# Variants of an antibody Fv against an SDR family NAD(P)-dependent oxidoreductase

The target, an SDR family NAD(P)-dependent oxidoreductase from Pentapetalae (possibly a single domain): MKCKIPIKSRHVFITGGSSGIGLALAHQAASEGARVSILARSIDKLEEARNYIQLSTGVDVAVFAADVRDYDAVSKAVEDAGPIDVLVVNQGVFVPGSWRSRD

The starting Fv, numbered sequentially along each chain: VH: QVQLVESGGGVVQPGRSLRLSCAASGFTLDNSRIHWVRQAPGKGLEWVAVMNTVLGTIDYVDSVKGRFTISRDNSKNTLYLQMNRLRAEDTAVYYCARSKILLIVNGHYDNDDDMPVWGQGTTVTVSS VL: DIQMTQSPSSLSASVGDRVTITCRASQGIRDYLGWYQQKPGKAPKRLIYAADDLESGVPSRFSGSGSGTEFTLTISSVQPEDFVTYYCLQTYRNPYTFGGGTKVEIK

Backbone model:
Amino acid sequence: MKCKIPIKSRHVFITGGSSGIGLALAHQAASEGARVSILARSIDKLEEARNYIQLSTGVDVAVFAADVRDYDAVSKAVEDAGPIDVLVVNQGVFVPGSWRSRD
Amino acid sequence: QVQLVESGGGVVQPGRSLRLSCAASGFTLDNSRIHWVRQAPGKGLEWVAVMNTVLGTIDYVDSVKGRFTISRDNSKNTLYLQMNRLRAEDTAVYYCARSKILLIVNGHYDNDDDMPVWGQGTTVTVSS
Amino acid sequence: DIQMTQSPSSLSASVGDRVTITCRASQGIRDYLGWYQQKPGKAPKRLIYAADDLESGVPSRFSGSGSGTEFTLTISSVQPEDFVTYYCLQTYRNPYTFGGGTKVEIK
């Protein structure tokens, strides 16, 4: 529900986006016209998620294989993905630097 | 009321340094993309640099890489642009600008104002 | 880098005219295109984001269209305060790049 934030044309980057709640969020964002990037450890599950979303919405999703606890890998993935407008974190994540403001 | 204020501009000779400040009030610089944009006299706008304050990542336009550095002082809610080895072509009005990055953690997020914010600019003149 | 070609560089119009400004991107940028207005001596002000979304508080005579590589800003009936300079900006990839600008002048 809610006063939903418009995500049309927003770049949504989702950790844990290859399954479960993360995949559901990626699918919903793609269906609403967002640019979607997903990050998870398993490249096989990422490609499955990408294919699923592409077939059901017609939207291509960028995929990044990395462990969310690896700050350098996540930072690299975000650089490769292009500027992001929305960052979705679906699991406990230790992130040095700017993410520490979560505390 | 939300506001960005640039300061630190001035007249300097080529090869010298200046540090510009971008101070925020009415909001924190957290969860933001903070940009520097410049405009040479009589010319168009040029994007210079950005900091993503969520991830701490920084990027620069090629013409300033290695000479300009962004840093941040959270206690003063201020972003800095250190400009070294200044050249005549760096002469411009320098603006800082903020756009929000929405951070959603386990379905939770702040529903803060998403208005883009620009400062009034500070003038840098590099001349012999 | 993504190059933005904005045209025309200047144009003349009378109050009430329809004004059209275009930007072309050197590669696809989806709808990651903003339109900015700049009055002399002032910071730029965003009018349109996401190619066609009107910023809050911006008069409805402004509209944007396009996606991919070709984009248009339209002012349906130019008002005296609109005779200023306009820029497009792509925000798809760093470095962000502005178009060269369009100065709209009173005829």

All structures and outcomes described here are computed predictions, not experimental measurements.

## 1. Light-chain Y32T

For this binder, light-chain Y32T is predicted to help binding. In CDR-L1, Y32 hydrogen-bonds to the backbone of target S9, R10 and H11 and rests against S9, H11 and R35, whereas threonine only grazes S9. Light-chain D53 gains a salt bridge with target K8, but the contacts do not clearly explain the improvement. This variant becomes the reference.

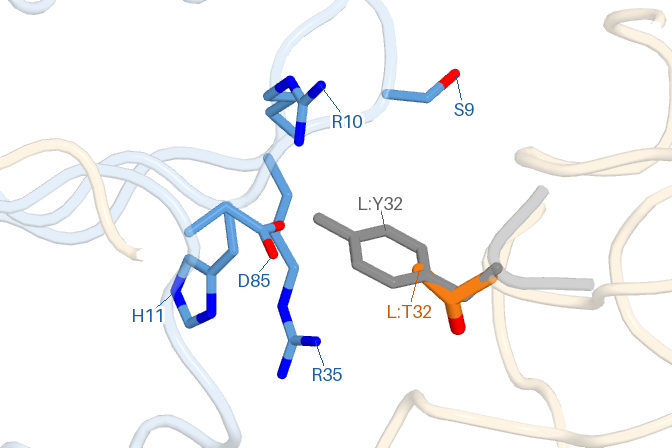
Light-chain Y32T, old side chain in gray and new in orange, with target S9, R10, H11 and R35 in blue. Each close-up shows one of several predicted models, with close polar atoms joined by dashes; the text follows the consensus of the predictions, so the two can differ.

## 2. Heavy-chain I104Y + light-chain D31S + A50N

Heavy-chain I104Y + light-chain D31S + A50N is expected to make a far looser binder than the reference. In CDR-H3, I104 pairs its backbone with target strand residues L87 and V89 and contacts M1, V86 and V88. The variant docks differently, with Y104 against target I43, and both light-chain positions lose touch with target S9. Tyrosine may be too bulky beside the strand, although no mutation is isolated.

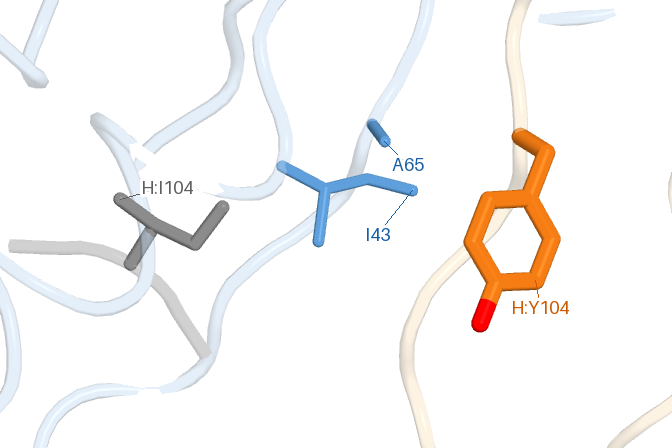
Heavy-chain I104Y near target I43 and A65, with the old binder laid onto the new pose.

## 3. Heavy-chain N31Y + K100F + light-chain Y92W

Carrying heavy-chain N31Y + K100F + light-chain Y92W, the binder is greatly impaired in predicted binding. W92 preserves the contacts with target R35, F100 stays marginal to target D85, and Y31 reaches target P96. Heavy-chain residues 53–55 gain contacts, but heavy-chain L55, I104 and D114 lose theirs with target Y71, V86 and R10, respectively. The added contacts apparently fail to compensate.

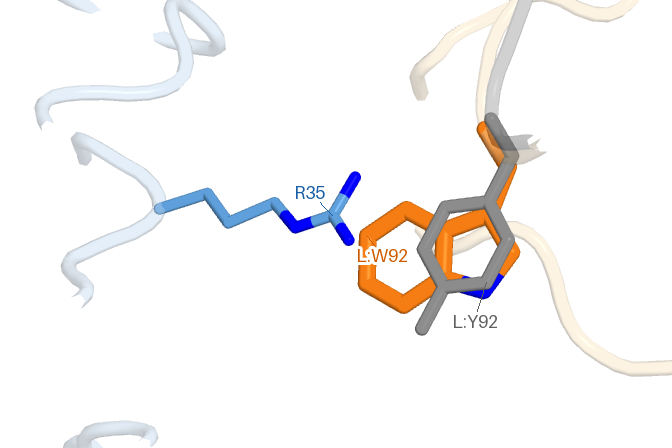
Light-chain Y92W beside target R35.

## 4. Heavy-chain V105S

With heavy-chain V105S in place, the binder is predicted to bind the target worse. Both side chains only brush target V89, but neighboring heavy-chain N106 loses its backbone hydrogen bond to that residue. Valine favors an extended backbone, so serine may let this end of the strand pairing fray.

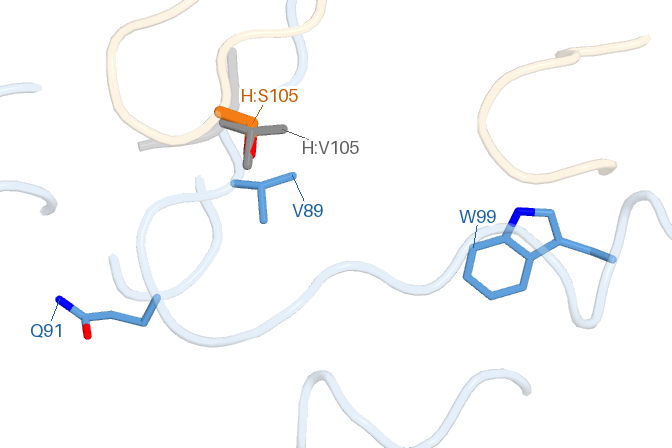
Heavy-chain V105S with target V89, Q91 and W99.

## 5. Light-chain R30E

Light-chain R30E is predicted to hinder binding. The CDR-L1 arginine lies against target R35 despite their like charges, while glutamate scarcely reaches it. Close contact from the long side chain may matter more here than charge complementarity.

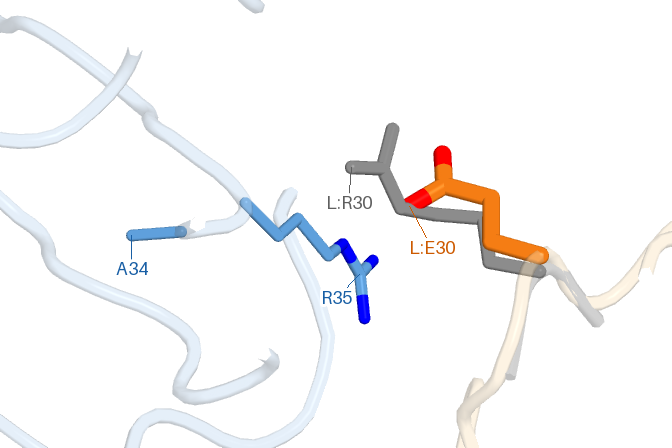
Light-chain R30E with target A34 and R35.

## 6. Heavy-chain L55F

Heavy-chain L55F is expected to leave binding neither tighter nor looser. This CDR-H2 position keeps its backbone hydrogen bond to target Y71 and its contact with V78, and the ring also reaches V74, L87 and W99. Elsewhere, heavy-chain I104 gains target I5 and light-chain R93 loses a hydrogen bond to target D80. The hydrophobic patch seems to accept either size, and leucine is retained.

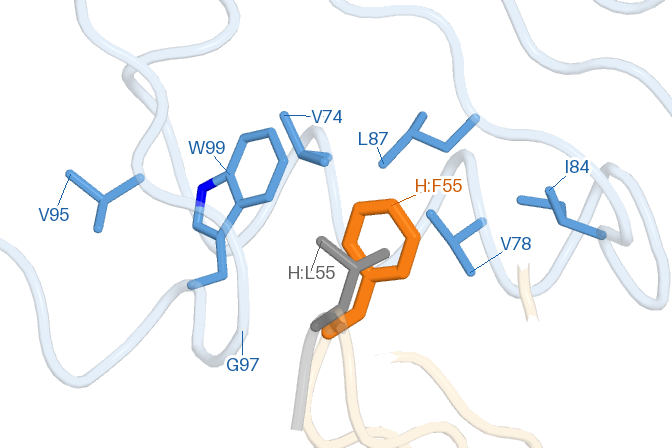
Heavy-chain L55F among target V74, V78, L87 and W99.

## 7. Light-chain D52E

Carrying light-chain D52E, the binder is essentially unchanged in predicted binding. The longer CDR-L2 side chain loses its salt bridge with target K8, as does neighboring light-chain D53. These ion pairs therefore appear to contribute little, and the reference stands.

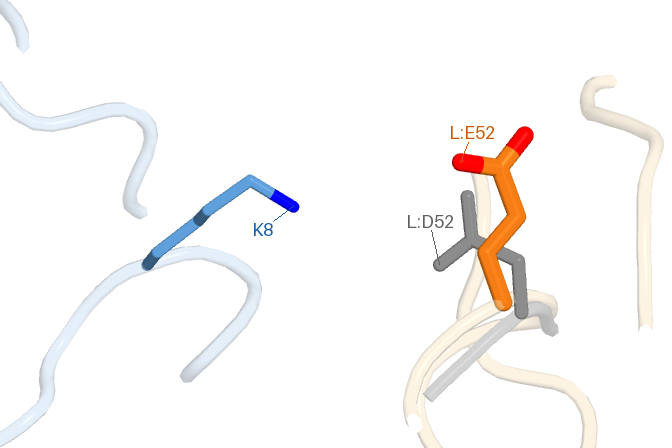
Light-chain D52E beside target K8.

## 8. Heavy-chain L102D

With heavy-chain L102D, the binder is predicted to bind far worse, and the complex cannot be modelled reliably. L102 contacts target I5 and V86 while its backbone pairs with D85 and L87. Aspartate would put a charge against nonpolar side chains and near acidic D85, probably disrupting the pairing.

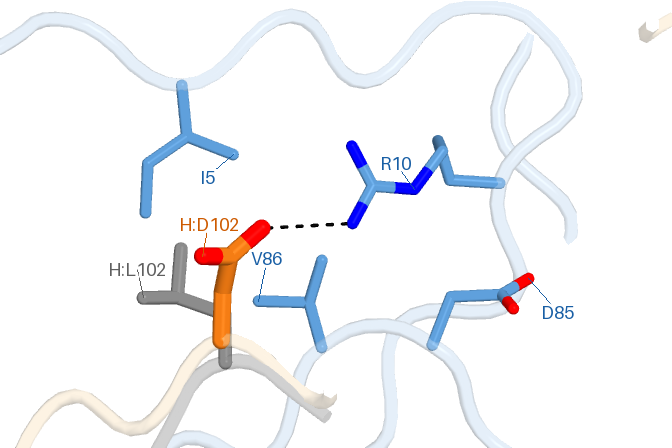
Heavy-chain L102D with target I5, R10, D85 and V86.

## 9. Heavy-chain L102K + I104P + light-chain R30Y

Heavy-chain L102K + I104P + light-chain R30Y is predicted to hinder binding severely, leaving no dependable binding mode. Lysine brings charge to the hydrophobic site at target I5 and V86, and proline lacks the amide hydrogen used in strand pairing. Either could be responsible, as could replacing the arginine beside target R35.

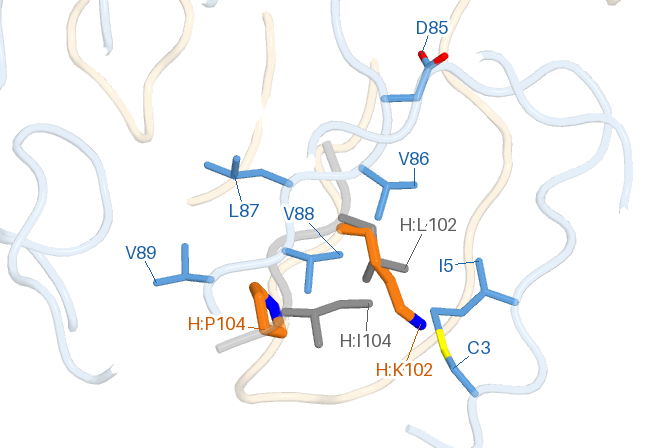
Heavy-chain L102K + I104P with target I5 and D85–V89, the variant laid onto the earlier design's pose.

## 10. Heavy-chain N52E

Heavy-chain N52E is expected to make a much looser binder, whose placement is uncertain. N52, in CDR-H2, has only slight contact with target I84, which does not account for so large an effect. A longer, charged side chain might be poorly accommodated there or might distort the loop.

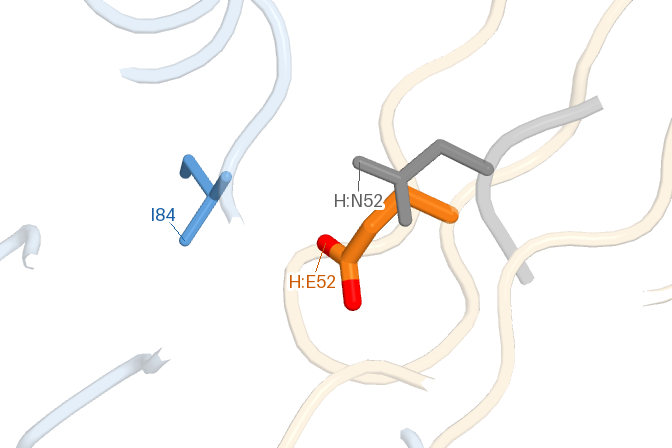
Heavy-chain N52E beside target I84.

## 11. Heavy-chain L103Q

Carrying heavy-chain L103Q, the binder is strongly impaired in predicted binding. Leucine sits against target L87, whereas glutamine only skims L87 and P96. The side chains are of similar size, which suggests that this position needs to be nonpolar.

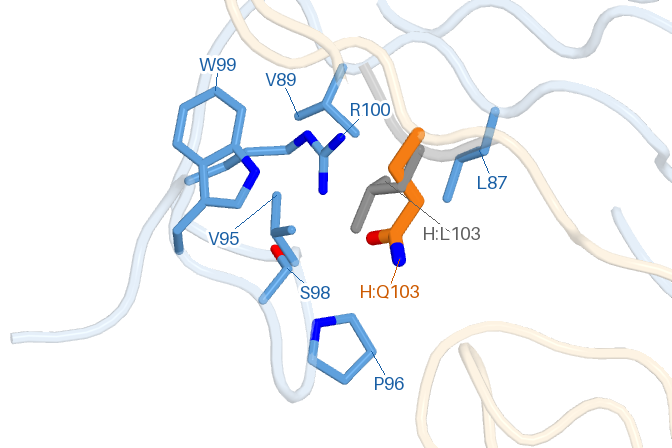
Heavy-chain L103Q with target L87, V89, P96 and W99.

## 12. Heavy-chain D30N + light-chain R30K + Y96L

With heavy-chain D30N + light-chain R30K + Y96L, the binder is predicted to bind worse. K30 keeps a positive charge near target R35 without arginine's close contact, and L96 gives up most of the CDR-L3 contact with target P83. N30 loses a faint contact with target S101, and the salt bridges to target K8 disappear. Reduced packing is a possible cause, but the mutations cannot be separated.

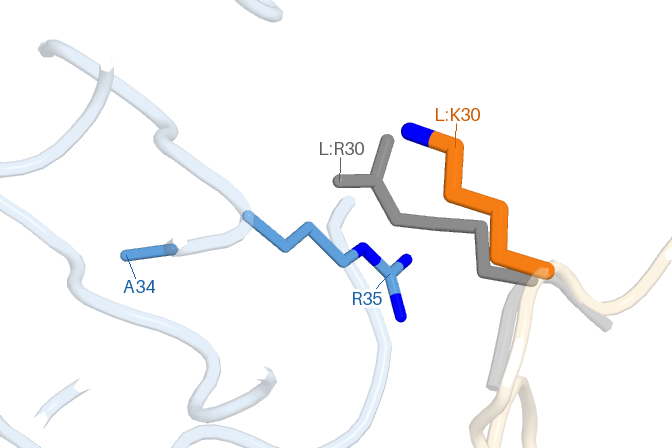
Light-chain R30K with target A34 and R35.

## 13. Heavy-chain D112L + D114F + light-chain R93M

Heavy-chain D112L + D114F + light-chain R93M is predicted to help binding. In CDR-H3, D112 has no consistent partner, whereas leucine meets target I5 and P6. F114 exchanges a salt bridge with target R10 for packing against P6 and R10. In CDR-L3, M93 removes a positive charge near target R35, loses a hydrogen bond to the D80 backbone and grazes P83. Covering the target's nonpolar N-terminal residues may explain the gain. This variant becomes the reference.

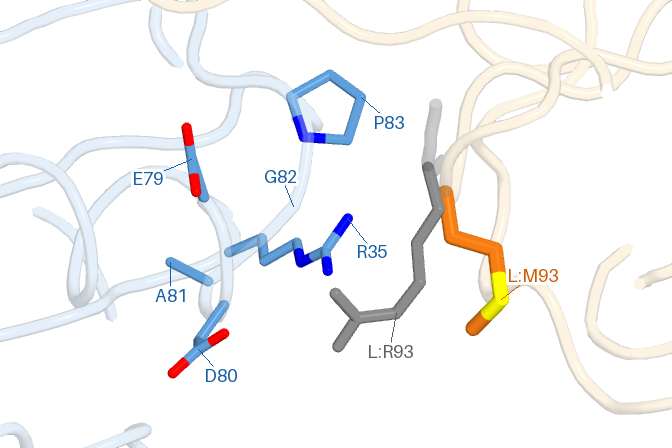
Light-chain R93M with target R35, D80 and P83.

## 14. Heavy-chain G56N + N106P + light-chain N94S

Heavy-chain G56N + N106P + light-chain N94S is expected to make a far looser binder than the new reference, with no trustworthy docked structure. G56 lightly contacts target Y71 and S98, and N94 target P83. N106 makes a backbone hydrogen bond to target V89, which proline could prevent, although losing glycine's flexibility in CDR-H2 may also matter.

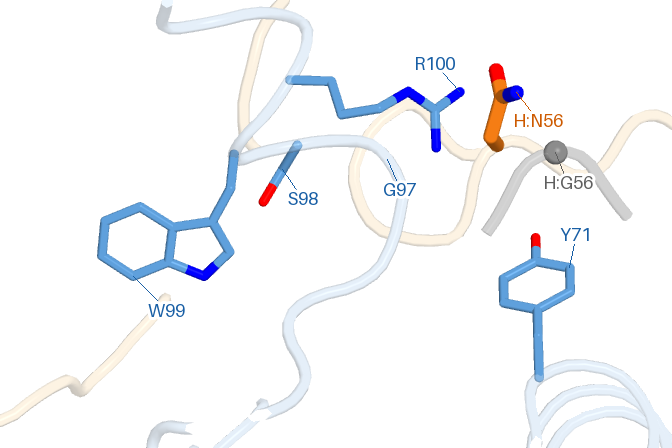
Heavy-chain G56N with target Y71, S98 and W99.

## 15. Heavy-chain L103E

Carrying heavy-chain L103E, the binder is severely impaired in predicted binding. The Fv shifts, and glutamate leaves target L87 for slight contact with R100. Heavy-chain R33 also loses target P83, and light-chain D53 loses target K8. Together with L103Q, this suggests that the site disfavors polar side chains, charged or not.

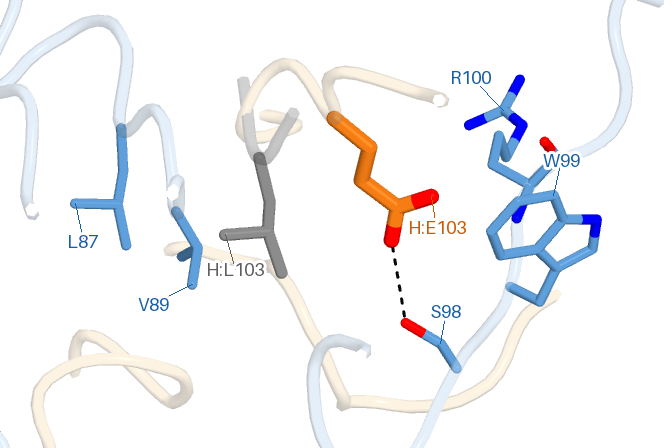
Heavy-chain L103E with target L87, V89, W99 and R100.

## 16. Light-chain M93R

With light-chain M93R, the binder is predicted to bind about as well as the reference. The restored arginine regains its hydrogen bond to the backbone of target D80 but again lies near positively charged R35. This reversion implies that the gain in variant 13 comes mainly from heavy-chain D112L + D114F, whose separate shares remain unknown. Methionine is retained.

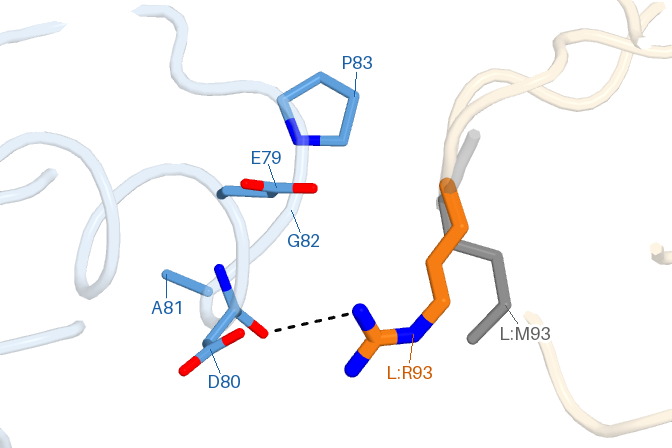
Light-chain M93R with target E79, D80 and P83.

## 17. Heavy-chain T57F + V105I + L112I

Heavy-chain T57F + V105I + L112I is predicted to hinder binding greatly, and no reliable complex emerges. In the reference, T57 contacts target E79, V105 brushes V89, and L112 covers I5 and P6. Phenylalanine is the largest change and may crowd the helix bearing E79, but neither isoleucine can be excluded as a cause.

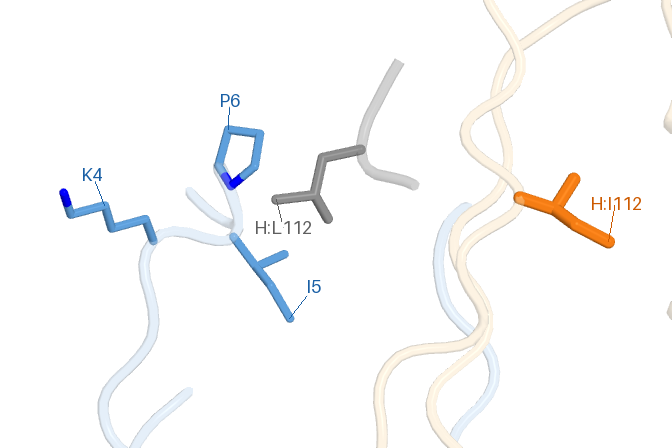
Heavy-chain L112I with target K4, I5 and P6, the variant laid onto the earlier design's pose.

## Final design and target preferences

The best design is variant 13, which carries light-chain Y32T + R93M and heavy-chain D112L + D114F. Its interface is modelled confidently, and it is predicted to bind better than the starting Fv.

Final sequence: VH: QVQLVESGGGVVQPGRSLRLSCAASGFTLDNSRIHWVRQAPGKGLEWVAVMNTVLGTIDYVDSVKGRFTISRDNSKNTLYLQMNRLRAEDTAVYYCARSKILLIVNGHYDNLDFMPVWGQGTTVTVSS VL: DIQMTQSPSSLSASVGDRVTITCRASQGIRDTLGWYQQKPGKAPKRLIYAADDLESGVPSRFSGSGSGTEFTLTISSVQPEDFVTYYCLQTYMNPYTFGGGTKVEIK

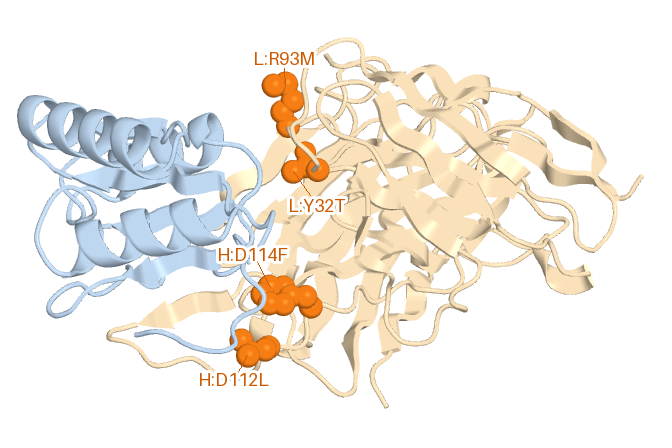
The final complex, with the target in pale blue, the binder in pale orange and side chains that differ from the start as orange spheres.

The predictions favor a CDR-H3 that pairs its backbone with target D85–V89 through heavy-chain L102, I104 and N106. They favor nonpolar side chains along this stretch, with leucine at 102 and 103 and valine at 105. Isoleucine at 104 fits against target V86 and V88, though it is never varied alone. The hydrophobic heavy-chain pair L112 and F114, over target I5, P6 and R10, is preferred to aspartates.

Around this core, heavy-chain 55 accepts leucine or phenylalanine. Heavy-chain R33, never mutated, forms a salt bridge with target D85, and light-chain Y92 and Y96 contact target R35 and P83. The light chain fares better with threonine than tyrosine at 32 and with arginine than glutamate at 30, while position 93 and the salt bridges to target K8 appear to matter little.

The models disfavor aspartate at heavy-chain 102, glutamine or glutamate at 103, serine at 105 and glutamate at 52. Proline in the paired strand and tyrosine at heavy-chain 104 also look best avoided, although that evidence comes only from combined mutations.